# Fitting a nanobody to the helices of an ArsR/SmtB regulator

The chemical problem at this site was to cover greasy and aromatic side chains on a mostly helical surface without stranding the charged groups among them. The target was an ArsR/SmtB family metalloregulator transcription factor from Nicoliella spurrieriana, and the binder was a nanobody. Nothing was measured: all structures and binding effects here were computed.

Target sequence: MLSNINRLKILYLLDGQALSVNQIAEAIQLEQSAVSHQLKILRDFQLVNVNQVGKNKEYQVDDPHIFDIINEAVEHSDHVMRGVEHGK

Starting nanobody: QVQLVESGGGLVQVGGSLRLSCVVSGSVSSFNSLGWYRQAPGKRREMVADIFLEDMNFYAGSVKGRFTISRDNAKKTSYLQMNNVKPEDTGVYYCRLRTSGSYWGQGTQVTVSS

Predicted starting complex, target first:
Amino acid sequence: MLSNINRLKILYLLDGQALSVNQIAEAIQLEQSAVSHQLKILRDFQLVNVNQVGKNKEYQVDDPHIFDIINEAVEHSDHVMRGVEHGK
Amino acid sequence: QVQLVESGGGLVQVGGSLRLSCVVSGSVSSFNSLGWYRQAPGKRREMVADIFLEDMNFYAGSVKGRFTISRDNAKKTSYLQMNNVKPEDTGVYYCRLRTSGSYWGQGTQVTVSS
């Protein structure tokens, strides 16, 4: 789940706000079809919900606790990936 | 205890420029993102710009090409350069830090006048 950078970007955008496919696509500079595909995956894993707002669908994360877990995982992965440089 | 303090808000004329700053104080080991949101009266808060993992800049479509986000990790500071401002840019601007937790500033008012 977290290894896909575009899926991670989408989750971060949805933290504290609800956005349409078009708004997400503009923000991360992806085609709407690619964003739609990632949102389907996130919805299938019950990480995002969809609501009808006027004529548009908006996606959001209902449980902010998931972002505490995601943020911790990203920090841990960043530390590991940077590694220990020689002479440290 | 982590605190975020925004500054640089105020009155700016249409077409003008303004630079917002957000200083992070307290003990933080790293930043996953340090970004800016805004809220106009009667509207919900929206993302304006964010720097994710040091080098991935996100911009709302409405500000792309006019606003520039940057940060100085040594000073624990995020900057939002607002150029060619429009009346719809009026609102309270909040900075947000994401690390192992999520933190918000108190907000700074930006008012665009003709």

Numbering runs sequentially along each chain, not by an antibody scheme. Each design was made from the best one so far, called the reference.

## CDR1 and CDR3

With S to I at position 29 and R to H at position 96, predicted affinity stood below that of the reference. Binder S29 had only grazed target E75, whereas R96 had formed a salt bridge and a backbone hydrogen bond with target D15. The variant had no reliable pose. A shorter, mostly neutral histidine would be a poor partner for D15, though neither mutation was tested alone.

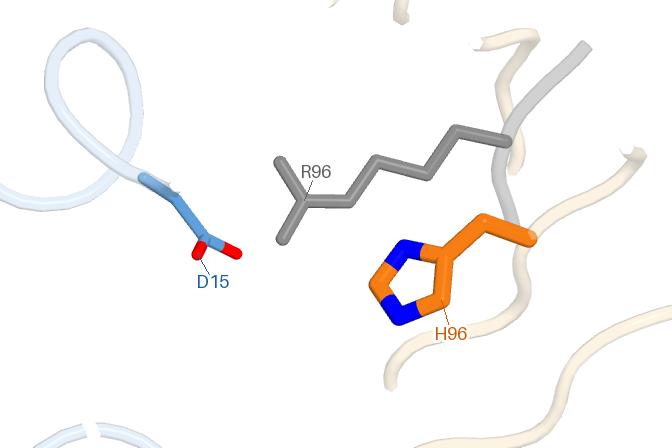
R to H at position 96 near target D15, with the old side chain gray, the new one orange and target residues blue. Here and below, any dashes link polar atoms that lie close in one sampled model; only those that persist from model to model count as bonds in the text.

S to G at position 33 rendered the binder more potent in the prediction, and this design became the reference. The CDR1 serine had no steady contact, and the glycine just brushed target Y12. Binder N32 gained a backbone hydrogen bond to Y12 and F52 reached target I5, while S100 lost its bond to target E75. Removing the side chain probably let the loop settle around the tyrosine.

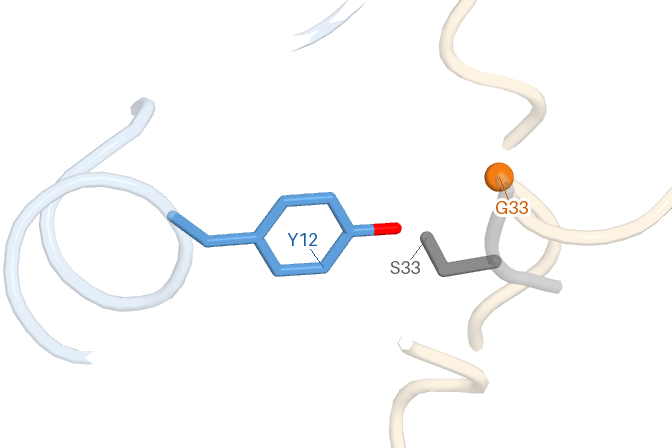
S to G at position 33, beside target Y12.

The modelled effect of S to R at position 30 with R to L at position 98 was to weaken binding sharply, and no dependable pose emerged. Binder S30 had hardly met target E75, but R98 had lain against target Y12, bonded to its backbone and paired with target D15. Leucine can supply neither polar interaction, making it the likelier culprit.

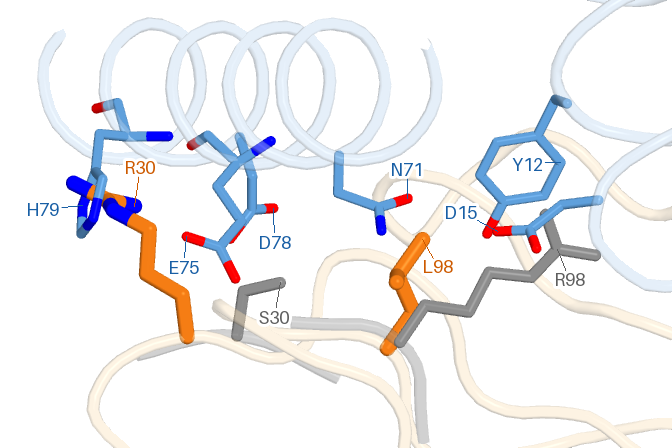
R to L at position 98 and S to R at position 30, laid onto the earlier pose, with target Y12, D15 and E75 among the residues drawn.

Following F to N at position 31, the complex showed impaired predicted binding. The phenylalanine had no steady partner, while the asparagine lay against target V74 and D78. Binder R98 gained a hydrogen bond to target Y12, but N32 and I51 lost their backbone bonds to it, and F52 left target I5. The phenylalanine may have been shaping CDR1.

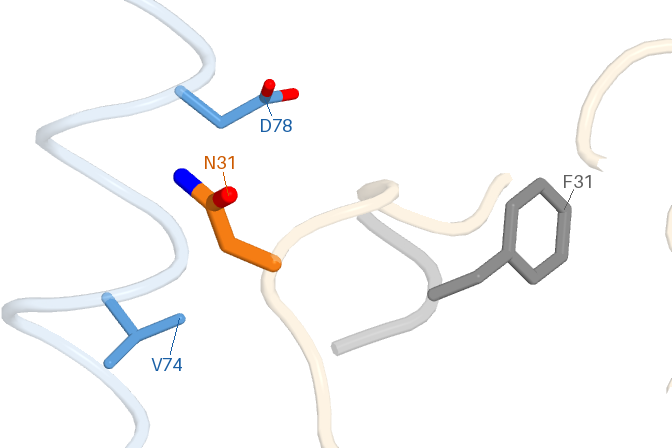
F to N at position 31 near target V74 and D78, with the old binder laid onto the new pose.

With N to I at position 32 and S to R at position 100, the binder's computed hold was stronger, and both mutations were carried forward. Binder N32 had hydrogen-bonded to target Y12 and D78; in a shifted pose, I32 nestled against target Y12, F67 and I70. Binder S100 had only skimmed target D68, whereas R100 formed a salt bridge with it and leaned on F67. Binder D50 also gained a hydrogen bond to Y12, although R96 lost its salt bridge to target D15. Both new side chains suited their surroundings, so the credit could not be divided.

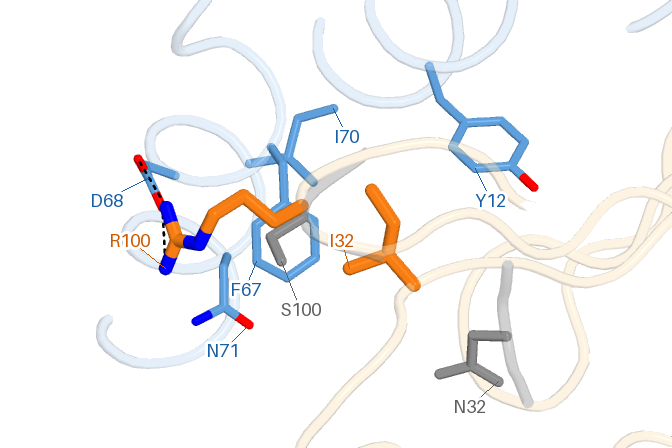
N to I at position 32 and S to R at position 100 near target Y12, F67, D68 and I70, with the old binder laid onto the new pose.

## CDR2 and the flanks of the interface

Predicted affinity after M to F at position 56 stood about level with the reference, so the mutation was not kept. Both side chains rested on target I5 and K9, suggesting that either could cover this nonpolar stretch.

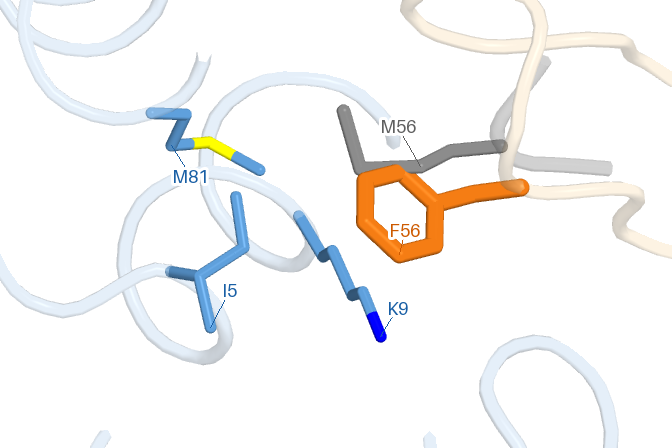
M to F at position 56, with target I5, K9 and M81.

V to A at position 28 made the binder less potent in the model. Neither CDR1 residue had a steady target contact, yet the pose moved and binder I32 came off target Y12, F67 and I70. New contacts, including binder S30 with target E75, apparently did not compensate. The valine may have braced the loop.

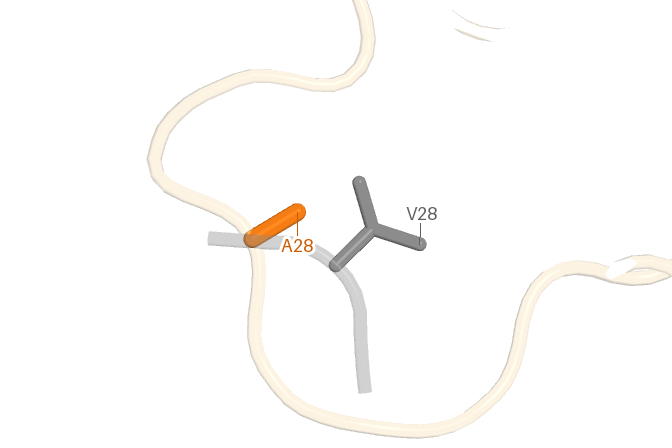
V to A at position 28, with no target residue close enough to draw.

F to N at position 31 together with S to P at position 102 was predicted to weaken binding. Binder F31 had brushed target F67, but N31 had no steady contact, nor did either residue at 102. The pose shifted, and binder I32 again left target Y12, F67 and I70. This fitted a supporting role for F31, though the proline could have contributed.

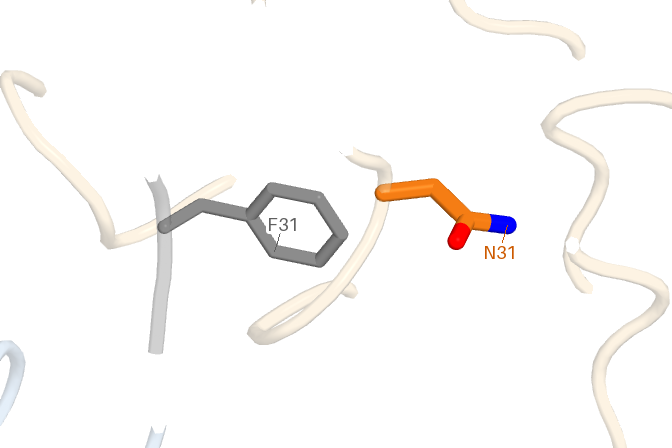
F to N at position 31, with the old binder laid onto the new pose and no target residue close enough to draw.

After D to M at position 55, modelled binding was impaired. The CDR2 aspartate had no steady partner, and the methionine reached target M81. The contacts did not explain the loss.

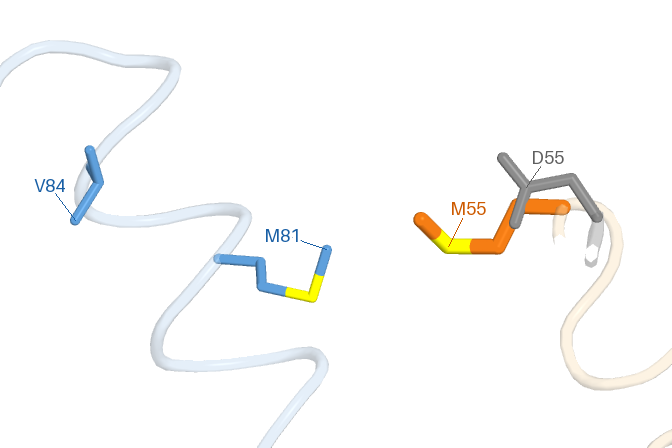
D to M at position 55, near target M81 and V84.

In the design with F to L at position 52, D to I at position 55 and R to K at position 98, the predicted hold was weaker. Binder F52 had spanned target L8, K9, Y12 and I70, but leucine retained only Y12. Binder I55 reached target M81, and K98 preserved the arginine's packing and backbone bond with Y12. The smaller side chain at 52 was a plausible cause.

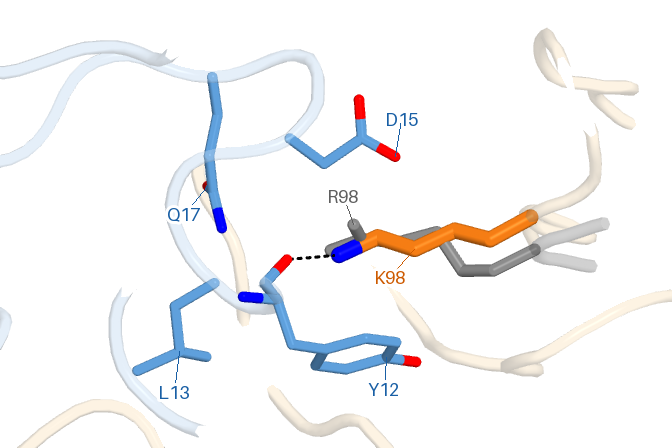
R to K at position 98, with target Y12, L13, D15 and Q17.

With F to W at position 31, D to W at position 55 and F to S at position 58, computed affinity fell far below the reference. Neither tryptophan found a steady partner. Binder F58 had covered target K9, Y12, L13, A27 and I28, a patch that serine scarcely reached. The pose also shifted, taking binder I32 off target F67 and I70. Uncovering so much nonpolar surface probably explained part of the drop.

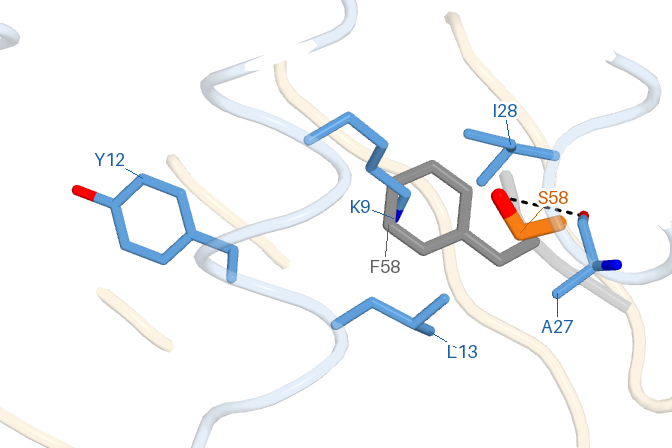
F to S at position 58, with target K9, Y12, L13, A27 and I28.

M to D at position 56, Y to D at position 59 and R to M at position 100 left the binder less potent by prediction. Binder D56 formed a salt bridge with target K9 but gave up target I5. At 59, a light touch became a backbone hydrogen bond with target A27. Binder M100 met target N71 in place of F67 and D68. In the shifted pose, binder I32, F52 and F58 each lost some packing, which the new polar contacts seemingly could not repay.

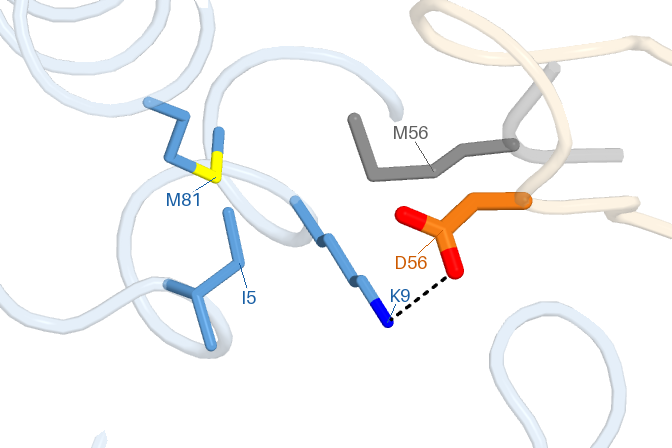
M to D at position 56, with target I5, K9 and M81.

## Around target Y12 and V74

D to G at position 50 with M to L at position 56 greatly weakened modelled binding. Binder D50 had touched and hydrogen-bonded to target Y12, and glycine did neither. Binder L56 kept target K9 but lost I5. The pose moved, pulling binder I32 from target F67 and I70.

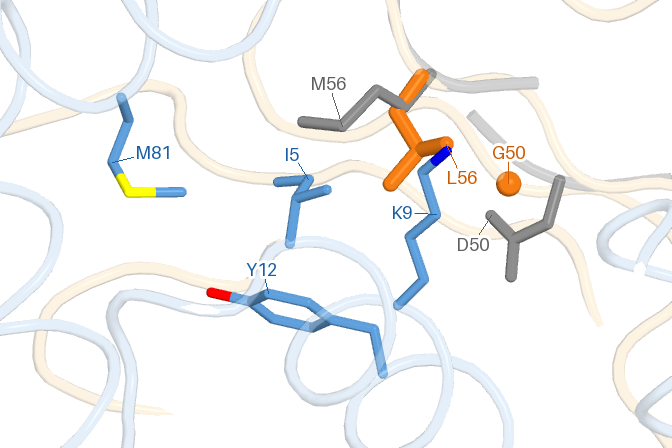
M to L at position 56 and D to G at position 50, with target I5, K9, Y12 and M81.

Following D to W at position 50, predicted binding was severely impaired, with no trustworthy pose. Here the residue bonded to target Y12 was changed alone. Together with the glycine design, this suggested a need for a compact hydrogen-bond acceptor.

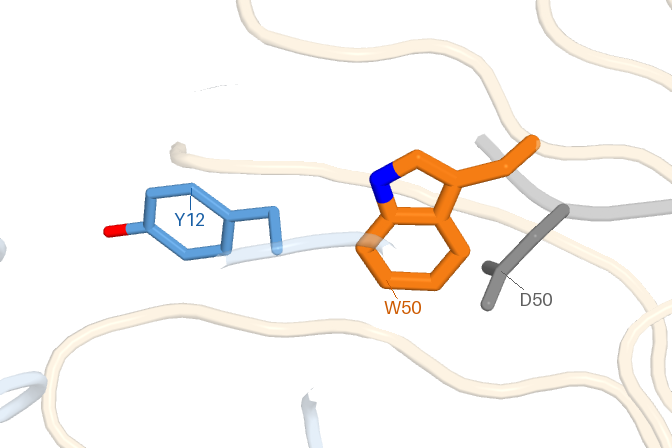
D to W at position 50, beside target Y12.

With L to R at position 53, D to M at position 55 and M to F at position 56, the computed hold was stronger, and this became the reference. Binder R53 rested on target V74 as leucine had, and M55 joined it there. Binder F56 kept target I5 and K9. Elsewhere, binder I32 gained target N71, M47 gained target L13 and I51 gained a backbone bond to target Y12, while F52 left K9. Alone, M55 had been unfavorable and F56 neutral, so the gain probably came from R53 or from the combination.

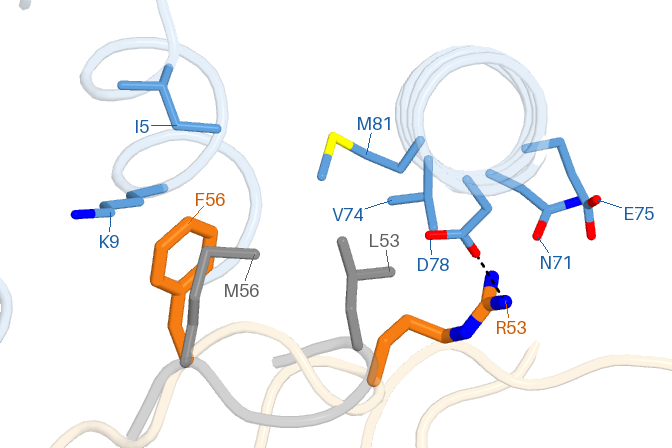
M to F at position 56 and L to R at position 53, with target I5, K9, V74 and D78 among the residues drawn.

Predicted affinity after L to P at position 34, F to L at position 52 and R to N at position 53 stood far below the reference. Binder L52 kept target Y12 and V74 but lost L8 and I70, and N53 no longer reached V74. Proline lost a faint contact with Y12 and may have distorted the backbone. Binder R98 gained a salt bridge to target D15, evidently too little to compensate.

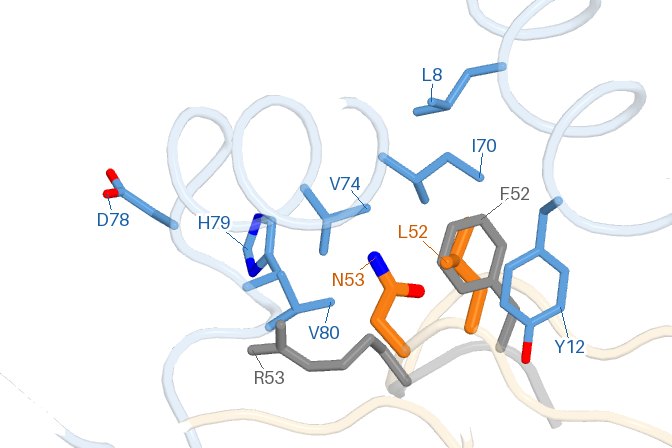
F to L at position 52 and R to N at position 53, with target L8, Y12, I70 and V74 among the residues drawn.

G to R at position 33 rendered the binder far less potent in the model, and no convincing pose was found. Glycine had sat just against target Y12. Since it had also outperformed serine, there was probably little room for a side chain.

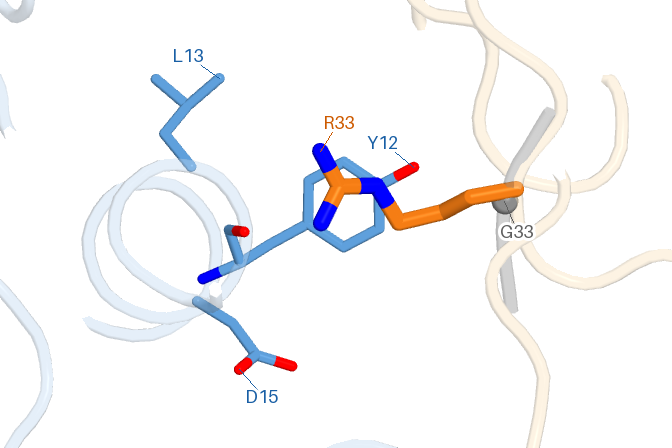
G to R at position 33, laid onto the earlier pose, with target Y12, L13 and D15.

R to S at position 98 with T to V at position 99 was predicted to weaken binding greatly. Binder R98 had lain on target Y12 and hydrogen-bonded to it and to the backbones of Y12 and target D15; serine merely grazed Y12. Both residues at 99 only brushed target F67, and binder I51 lost its backbone bond to Y12. Losing the arginine's reach seemed the likelier cause.

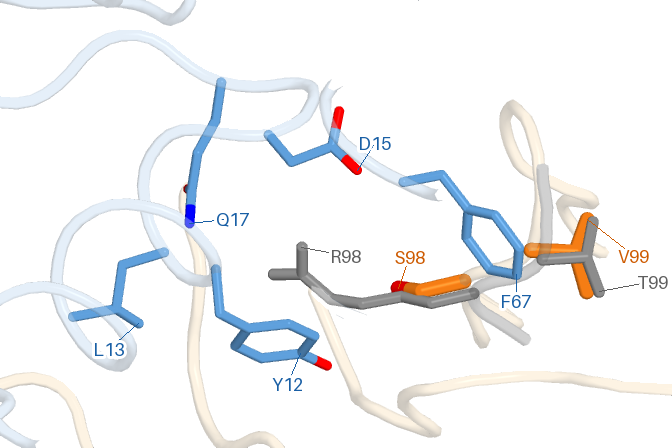
R to S at position 98 and T to V at position 99, with target Y12, D15 and F67 among the residues drawn.

## The whole interface

The best design carried I32, G33, R53, M55, F56 and R100. Its modelled interface was confident, and its predicted binding was far better than that of the starting nanobody.

Final nanobody: QVQLVESGGGLVQVGGSLRLSCVVSGSVSSFIGLGWYRQAPGKRREMVADIFREMFNFYAGSVKGRFTISRDNAKKTSYLQMNNVKPEDTGVYYCRLRTRGSYWGQGTQVTVSS

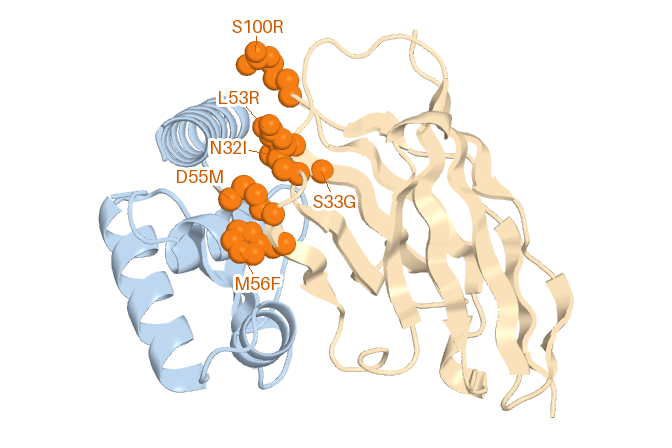
The final complex, with the target pale blue, the binder pale orange and side chains that differ from the start as orange spheres.

The predictions favored enclosing target Y12, with no side chain at binder position 33, a compact acceptor at 50 and a long, basic donor at 98. Around it they favored nonpolar cover: binder I32 on target F67 and I70, F52 on L8 and I70, F58 on L13 and I28, and methionine or phenylalanine at 56 on I5 and K9. Binder R53 and M55 covered target V74, though their benefit appeared only in combination. At the rim, binder R100 paired with target D68, R96 bonded to the backbone of target D15, and framework R44 paired with target E58.

The predictions argued against bulk at binder positions 33 and 50, and against trimming V28 or F31 despite their minimal target contact. Designs that shrank F52, F58 or R98, or traded nonpolar packing for polar contacts, also fared worse, although each carried several mutations.